# Fitting a nanobody to a helical face of a bacterial phosphatase

The site on the low molecular weight protein-tyrosine-phosphatase of Streptomyces coelicolor posed a mixed chemical problem. A helix rich in small residues offered little to grip, while charged side chains and a proline-containing loop lay around it. A nanobody had to cover the nonpolar surface and accommodate charges of both signs.

Target sequence: MTYRVCFVCTGNICRSPMAEAVFRARVEDAGLGHLVEADSAGTGGWHEGEGADPRTEAVLADHGYGLDHAARQFQQSWFSRLDLVVALDAGHLRALRRLAPTERDAAKVRLLRSYDPAVAGGDLDVPDPYYGGRDGFEECLEMVEAASTGLLAAVREQVEGRAA

Starting nanobody: QVQLQESGGGLVQPGGSLRLSCAASGFTLSNYVMYWVRQAPEKGLEWVSTIINSKNLKYYKDSVKGRFTVSRDNAKNTLYLQMNSLKPEDAAQYYCAALAISPDSSDFYRGQGTQVTVSS

Predicted complex (target, then binder):
């Protein structure tokens, strides 16, 4: 049985593929690749089938992360097989919770930066890096990395509490 | 009752070293994910490192990798940050932090911090 995490932003070409790649690396570091699966999706479908933004790919490659990605739109039916849906900003969170068929499914949706100890009571959004140039994508990666350690710990507690 | 107390800060020259300590009381440090964060003047908090208990998983912000080492002594209920090859950009108030291990971690504990100053 696998614990399934899906990262969601708008287009599934910038923020959510980056979060997927980083978190997958953390899962592998922890030896949890057999228990945890990660993917990503967008709230919109207009990039369906496209690879990640070249700037996302460049930043990930420069920092040693791999990514094999095709954009896809998040579907309501996926809630039944996902354990955790990680929204990149408050807009994504609201849209996903409204889409969820039940309150239990809506409770699966969490903000990525809620797992970042440096964001105490502050802005939990990962800003869209599109207009920030290369520096905006580097900053996005730093936010993703910081939050991914808390996320890994939370997911690990779930899967190790399940596994005997 | 829960308290975190940082110590070991001070003034060092560029290239110098400091070892920060974070003594925990009122809870067992090994039950929590532990962090170091820092804040330079007029800036927000910045993540520095994470240690995840029992599996000895350690993560670092890229700019400190190879220079900083996080560790802990569970018998003394204390977290450490060894900082080597210090740079002026490392000057900040340093805090240790503890978050509950749960999907909804609104319980965040942080000490008063210890100041690190790097100047020639």
């Amino acid at each position: 049985m696998t614990y399934r995490v899906c990262f969601v932003c708008t287009g599934n070409i910038c923020r959510s593929p980056m979060a997927e790649a980083v978190f997958r690396a953390r899962v592998e570091d922890a030896g949890l690749g057999h228990l945890v699966e990660a993917d990503s999706a967008g709230t919109g479908g207009w990039h369906e089938g496209e690879g990640a933004d070249p700037r996302t790919e460049a930043v990930l490659a420069d920092h040693g992360y791999g990514l094999d990605h095709a954009a896809r739109q998040f579907q309501q039916s996926w809630f039944s097989r996902l354990d955790l849906v990680v929204a990149l900003d408050a807009g994504h969170l609201r849209a996903l919770r409204r889409l969820a068929p039940t309150e239990r499914d809506a409770a699966k949706v969490r903000l990525l930066r809620s797992y970042d100890p440096a964001v105490a009571g502050g802005d939990l959004d990962v800003p869209d890096p599109y207009y920030g140039g290369r520096d905006g994508f580097e900053e996005c990666l730093e936010m993703v990395e910081a939050a991914s350690t808390g996320l890994l710990a939370a997911v690990r507690e779930q899967v190790e509490g399940r596994a005997a | 009752q829960v308290q975190l107390q940082e110590s070991g800060g001070g003034l060092v020259q560029p290239g110098g070293s400091l070892r920060l300590s974070c003594a925990a009381s009122g809870f067992t440090l090994s039950n929590y994910v532990m962090y170091w964060v820092r804040q330079a003047p007029e800036k927000g908090l910045e993540w520095v490192s994470t240690i995840i208990n029992s599996k000895n998983l350690k993560y670092y912000k890229d700019s400190v990798k190879g220079r900083f080492t996080v560790s802990r002594d569970n018998a003394k209920n204390t977290l450490y940050l060894q900082m080597n090859s210090l740079k002026p950009e490392d000057a900040a108030q340093y805090y240790c932090a503890a978050l509950a291990i749960s999907p909804d971690s609104s319980d965040f504990y942080r000490g008063q911090g210890t100041q690190v100053t790097v100047s020639s």

All structures and binding effects described here were computed, not measured. Numbering is sequential along each chain and follows no antibody scheme; residues belong to the nanobody unless marked as the target's.

At the start, CDR2 residues Thr50 and Tyr59 met target Thr149, while Tyr35 in CDR1 and Phe108 in CDR3 rested on target Pro117. Framework Lys61 formed a salt bridge with target Glu142.

## 1. Positions 104 and 106

Mutating aspartate 104 to threonine and serine 106 to glutamine in CDR3 was predicted to boost binding. Position 104 only grazed target Arg110 before and after. Ser106 had lacked a steady partner, whereas the longer Gln106 hydrogen-bonded to that arginine and lay against target Tyr115. The extra reach may have helped, though neither mutation was tested alone. This design became the current lead.

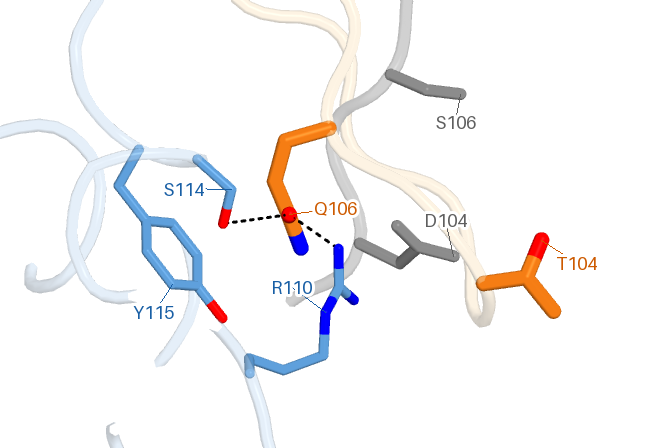
Aspartate 104 to threonine and serine 106 to glutamine, with old side chains gray, new ones orange, and target Arg110, Ser114 and Tyr115 blue. Here and below, any dashes link polar atoms that lie close in one sampled model; a bond that most other predictions lack is treated as absent in the text.

## 2. Positions 104 and 106

With threonine 104 to phenylalanine and glutamine 106 to threonine, the nanobody was predicted to bind more weakly than the current lead. The aromatic ring found no substantial contact. Thr106 kept target Tyr115 but exchanged the hydrogen bond to target Arg110 for one to the backbone of target Ser114. Tyr59 also lost target Asp29.

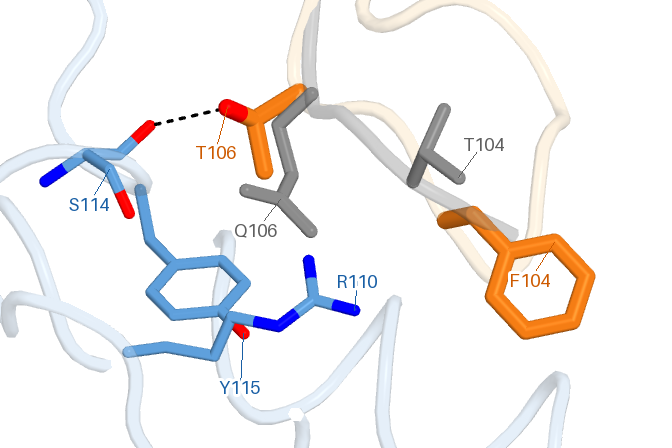
Threonine 104 to phenylalanine and glutamine 106 to threonine, with target Arg110, Ser114 and Tyr115.

## 3. Position 57

Leucine 57 to valine in CDR2 was predicted to be severely damaging. Leucine had rested against target Asp29 and Ala30, and the mutant could not be placed reliably. Valine, shorter and branched nearer the backbone, may have been unable to reach that surface.

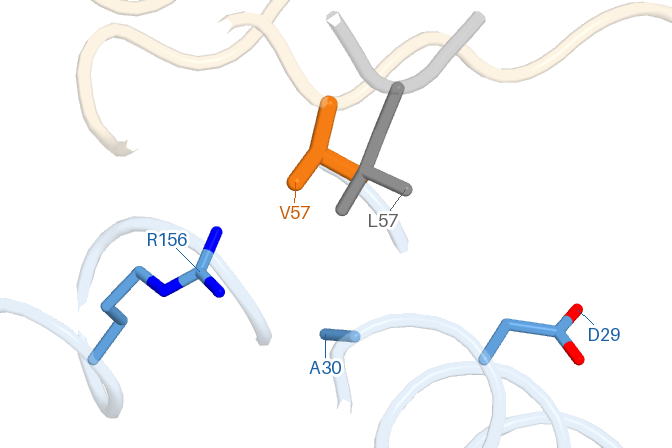
Leucine 57 to valine, with target Asp29, Ala30 and Arg156.

## 4. Positions 54 and 108

Together, serine 54 to arginine and phenylalanine 108 to glycine were predicted to diminish binding sharply. Ser54 in CDR2 had hydrogen-bonded to target Arg156, and Phe108 had covered target Tyr115, Asp116 and Pro117. No dependable complex emerged. Repulsion between arginines or removal of the ring could each have been responsible.

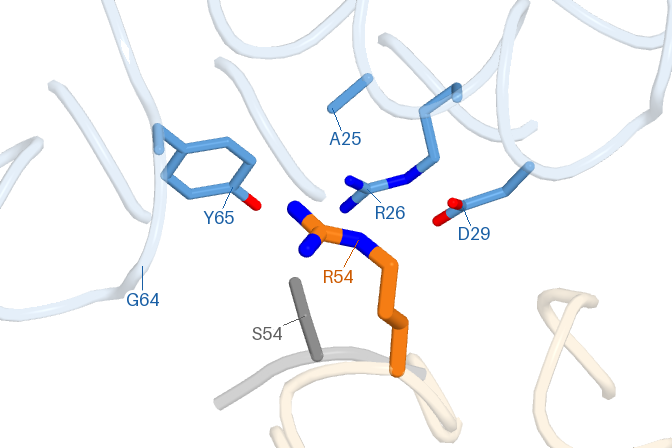
Serine 54 to arginine, with target Arg26, Asp29 and Tyr65.

## 5. Position 35

Tyrosine 35 to serine was predicted to be tolerated, leaving the current lead in place. Serine still touched target Pro117 but lacked tyrosine's hydrogen bond to the backbone of target Gly150. Gln106 switched its hydrogen bond from target Arg110 to target Tyr115. Neither the ring at 35 nor its hydrogen bond appeared essential here.

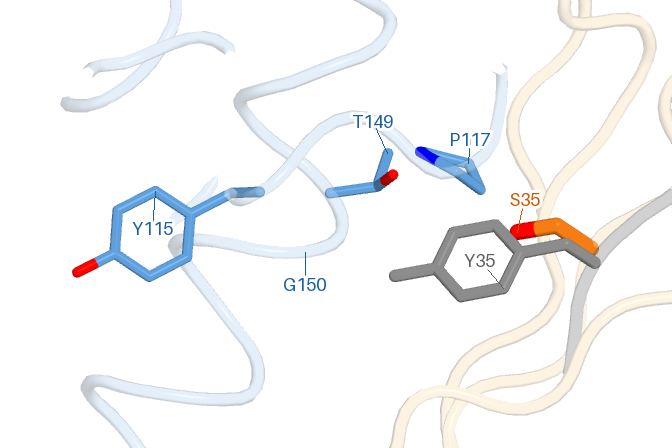
Tyrosine 35 to serine, with target Pro117 and Gly150.

## 6. Positions 104 and 105

The variant combining threonine 104 to tyrosine with serine 105 to glutamate was predicted to bind far more weakly. Both original residues had merely brushed target Arg110, and the mutant had no trustworthy binding arrangement. Such marginal contacts did not explain the loss.

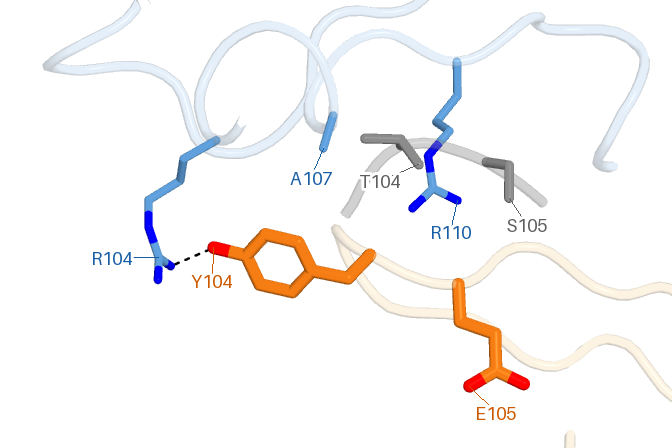
Threonine 104 to tyrosine and serine 105 to glutamate, with target Arg104, Ala107 and Arg110.

## 7. Position 105

Serine 105 to leucine was predicted to be damaging. Like serine, leucine scarcely reached target Arg110, so it added hydrophobic surface with little to cover it. Hydrogen bonds from Tyr59 to target Asp29 and from Gln106 to target Arg110 disappeared, suggesting an indirect effect on the fit.

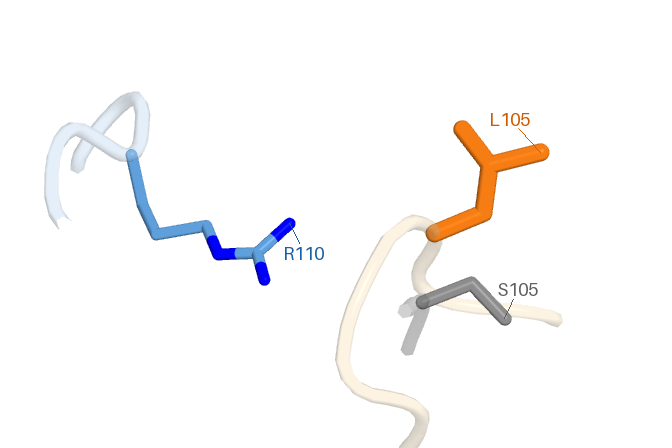
Serine 105 to leucine, with target Arg110.

## 8. Positions 101 and 106

Isoleucine 101 to proline plus glutamine 106 to proline was predicted to leave binding essentially unchanged. Ile101 had covered target Ala153, Ala154 and Glu157; proline only skimmed the last. Pro106 retained target Tyr115 without glutamine's hydrogen bond. New backbone hydrogen bonds, from Pro103 to target Gln158 and Thr104 to target Arg110, may have compensated. The pair was not carried forward.

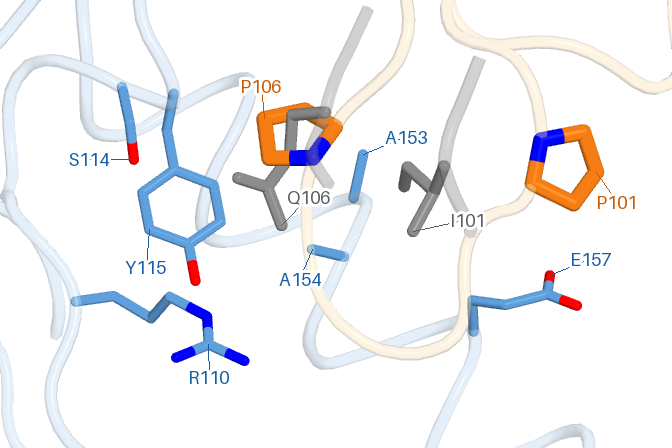
Isoleucine 101 to proline and glutamine 106 to proline, with target Arg110, Tyr115, Ala153 and Glu157.

## 9. Position 106

On its own, glutamine 106 to proline was predicted to diminish binding greatly. Glutamine had engaged target Arg110 and Tyr115, while the mutant gave no convincing complex. Proline restricts the backbone, and comparison with trial 8 suggested that CDR3 accommodated this restriction better when position 101 was also proline.

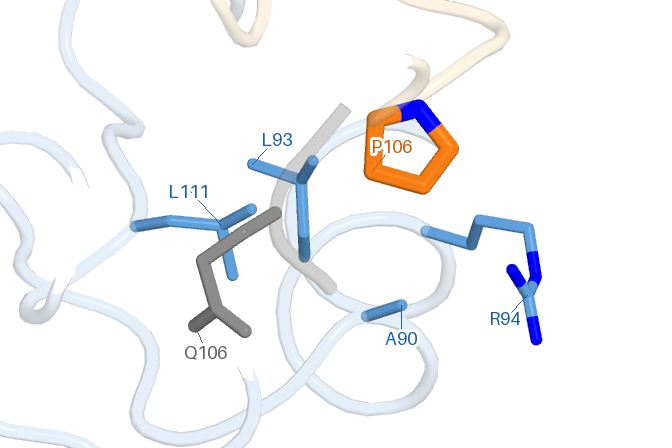
Glutamine 106 to proline, with target Ala90, Leu93, Arg94 and Leu111.

## 10. Position 55

Lysine 55 to aspartate in CDR2 was predicted to be highly advantageous. Lysine had made no lasting contact, whereas aspartate formed a salt bridge with target Arg156. Reversing the charge probably turned an unfavorable neighbor of that arginine into an attractive one. The current lead now carried Asp55, Thr104 and Gln106.

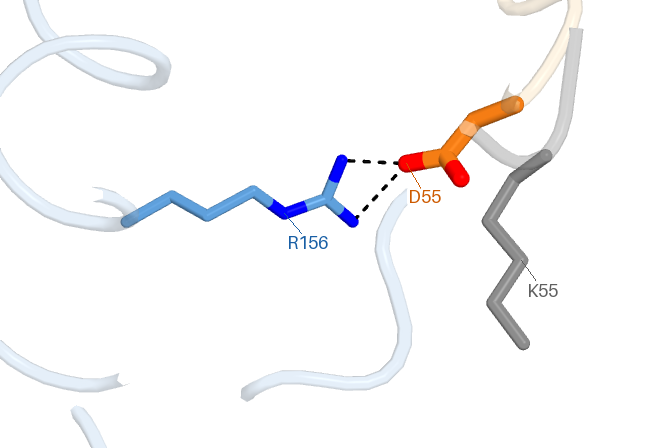
Lysine 55 to aspartate, with target Arg156.

## 11. Position 52

Changing isoleucine 52 to tyrosine in CDR2 was predicted to diminish binding. Isoleucine had touched target Thr149. Tyrosine added a hydrogen bond to that residue's backbone and reached target Leu152, Ala153 and Arg156. However, framework Trp47 lost target Glu145 and Asp62 lost target His63, so the larger ring may have gained local contact at the expense of the overall fit.

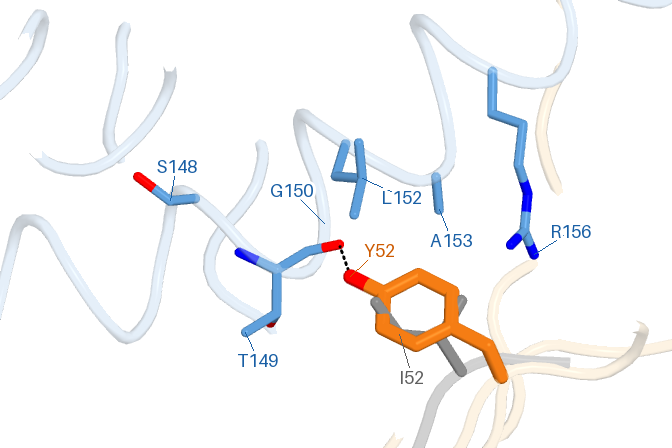
Isoleucine 52 to tyrosine, with target Thr149, Leu152, Ala153 and Arg156.

## 12. Positions 101 and 104

Isoleucine 101 to methionine with threonine 104 to glutamine was predicted to be strongly damaging. Methionine kept target Ala154 but traded target Ala153 for target Tyr115, while position 104 stayed at the fringe of target Arg110. These modest shifts did not account for so large an effect.

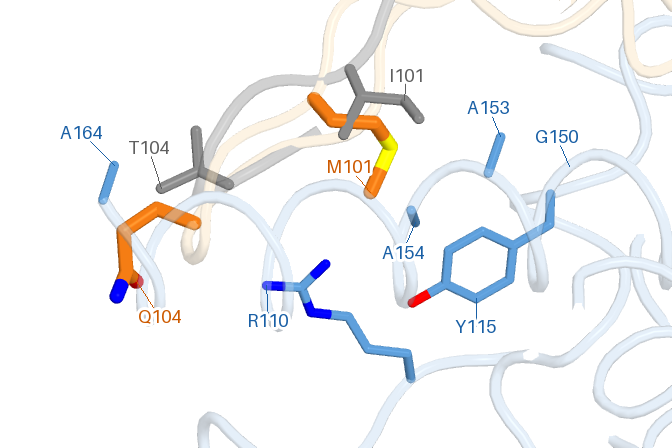
Isoleucine 101 to methionine and threonine 104 to glutamine, with target Arg110, Tyr115, Ala153 and Ala154.

## 13. Positions 103 and 106

A design carrying proline 103 to leucine and glutamine 106 to arginine was predicted to bind more weakly. Leu103 preserved the backbone hydrogen bond to target Arg110 and added packing against target Tyr115, Ala154 and Gln158. In the current lead, Gln106 hydrogen-bonded to target Ser114 and Tyr115; arginine left that tyrosine and bonded to the backbone of target Ser114 and Val119. The cost could not be assigned to either mutation.

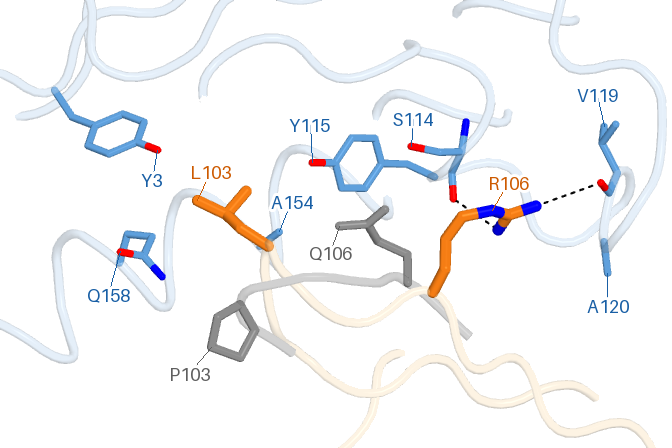
Proline 103 to leucine and glutamine 106 to arginine, with target Ser114, Tyr115, Val119 and Gln158.

## 14. Position 35

Tyrosine 35 to phenylalanine was predicted to be damaging. The ring lay against target Pro117 and Gly150 but lacked the hydroxyl that had bonded to the glycine's backbone. Serine had lost that bond without penalty in an earlier lead, so the bond alone was an incomplete explanation. A bulky ring here may have needed its polar tip.

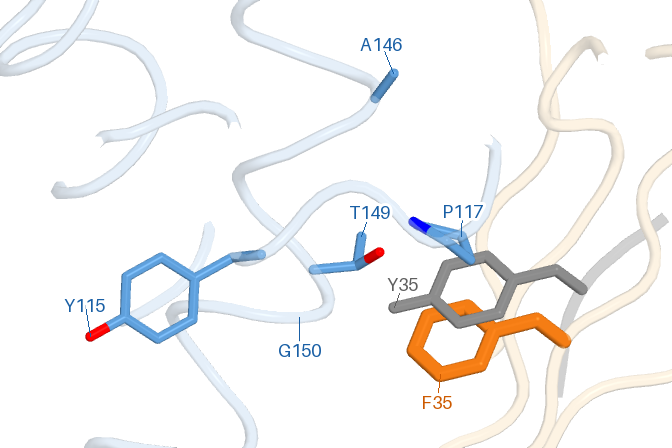
Tyrosine 35 to phenylalanine, with target Pro117 and Gly150.

## 15. Positions 102 and 103

Pairing serine 102 to aspartate with proline 103 to leucine was predicted to diminish binding. Neither residue at 102 had a steady partner, and Leu103 made the same contacts as in trial 13. Ile101 moved from target Ala153 and Ala154 to target Glu157, a loss of nonpolar packing that may have outweighed the additions.

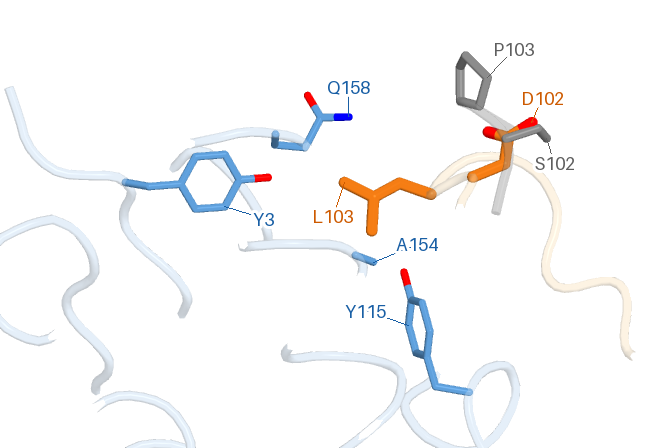
Serine 102 to aspartate and proline 103 to leucine, with target Tyr115, Ala154 and Gln158.

## 16. Positions 99 and 103

With leucine 99 to lysine and proline 103 to leucine in CDR3, the nanobody was predicted to bind more tightly. Leu99 had touched target Gly150, whereas lysine lay against target Tyr115. Leu103 nestled among target Leu84, Ala154 and Gln158, and its backbone hydrogen bond went to target Tyr115 instead of target Arg110. Lys99 may have let the leucine seat differently, but neither mutation was tested alone. Both were kept.

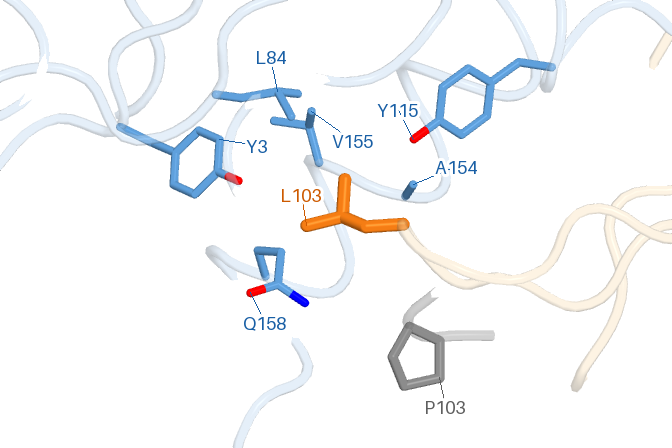
Proline 103 to leucine, with target Leu84, Tyr115, Ala154 and Gln158.

## The resulting design

The best design came from trial 16 and was predicted to bind far more tightly than the start. It carried lysine 55 to aspartate, leucine 99 to lysine, proline 103 to leucine, aspartate 104 to threonine and serine 106 to glutamine.

Final nanobody: QVQLQESGGGLVQPGGSLRLSCAASGFTLSNYVMYWVRQAPEKGLEWVSTIINSDNLKYYKDSVKGRFTVSRDNAKNTLYLQMNSLKPEDAAQYYCAAKAISLTSQDFYRGQGTQVTVSS

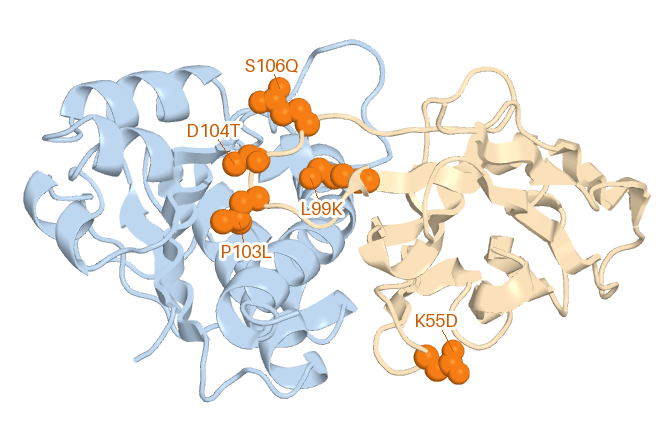
The final complex, with the target pale blue, the nanobody pale orange and side chains that differ from the start as orange spheres.

In the confidently modelled interface, Trp47, Thr50, Ile52, Tyr59, Ile101 and Leu103 lined the target helix from Glu145 to Gln158. Tyr35, Val37, Leu45, Lys99 and Phe108 covered target Tyr115 through Ala118, and Lys61 kept its salt bridge.

The predictions favored aliphatic side chains of particular shapes: leucine at 57, isoleucine at 52 and 101, and leucine at 103 when accompanied by Lys99. They also favored aspartate at 55, near target Arg156, and glutamine at 106 alongside Thr104, although none of these three was among the final model's steady contacts. They disfavored shortening Leu57, an aromatic ring at 52, phenylalanine at 35 and a lone proline mutation at 106. Designs with larger residues at 104 or 105, or with Arg54 and Gly108 together, were also predicted to bind more weakly.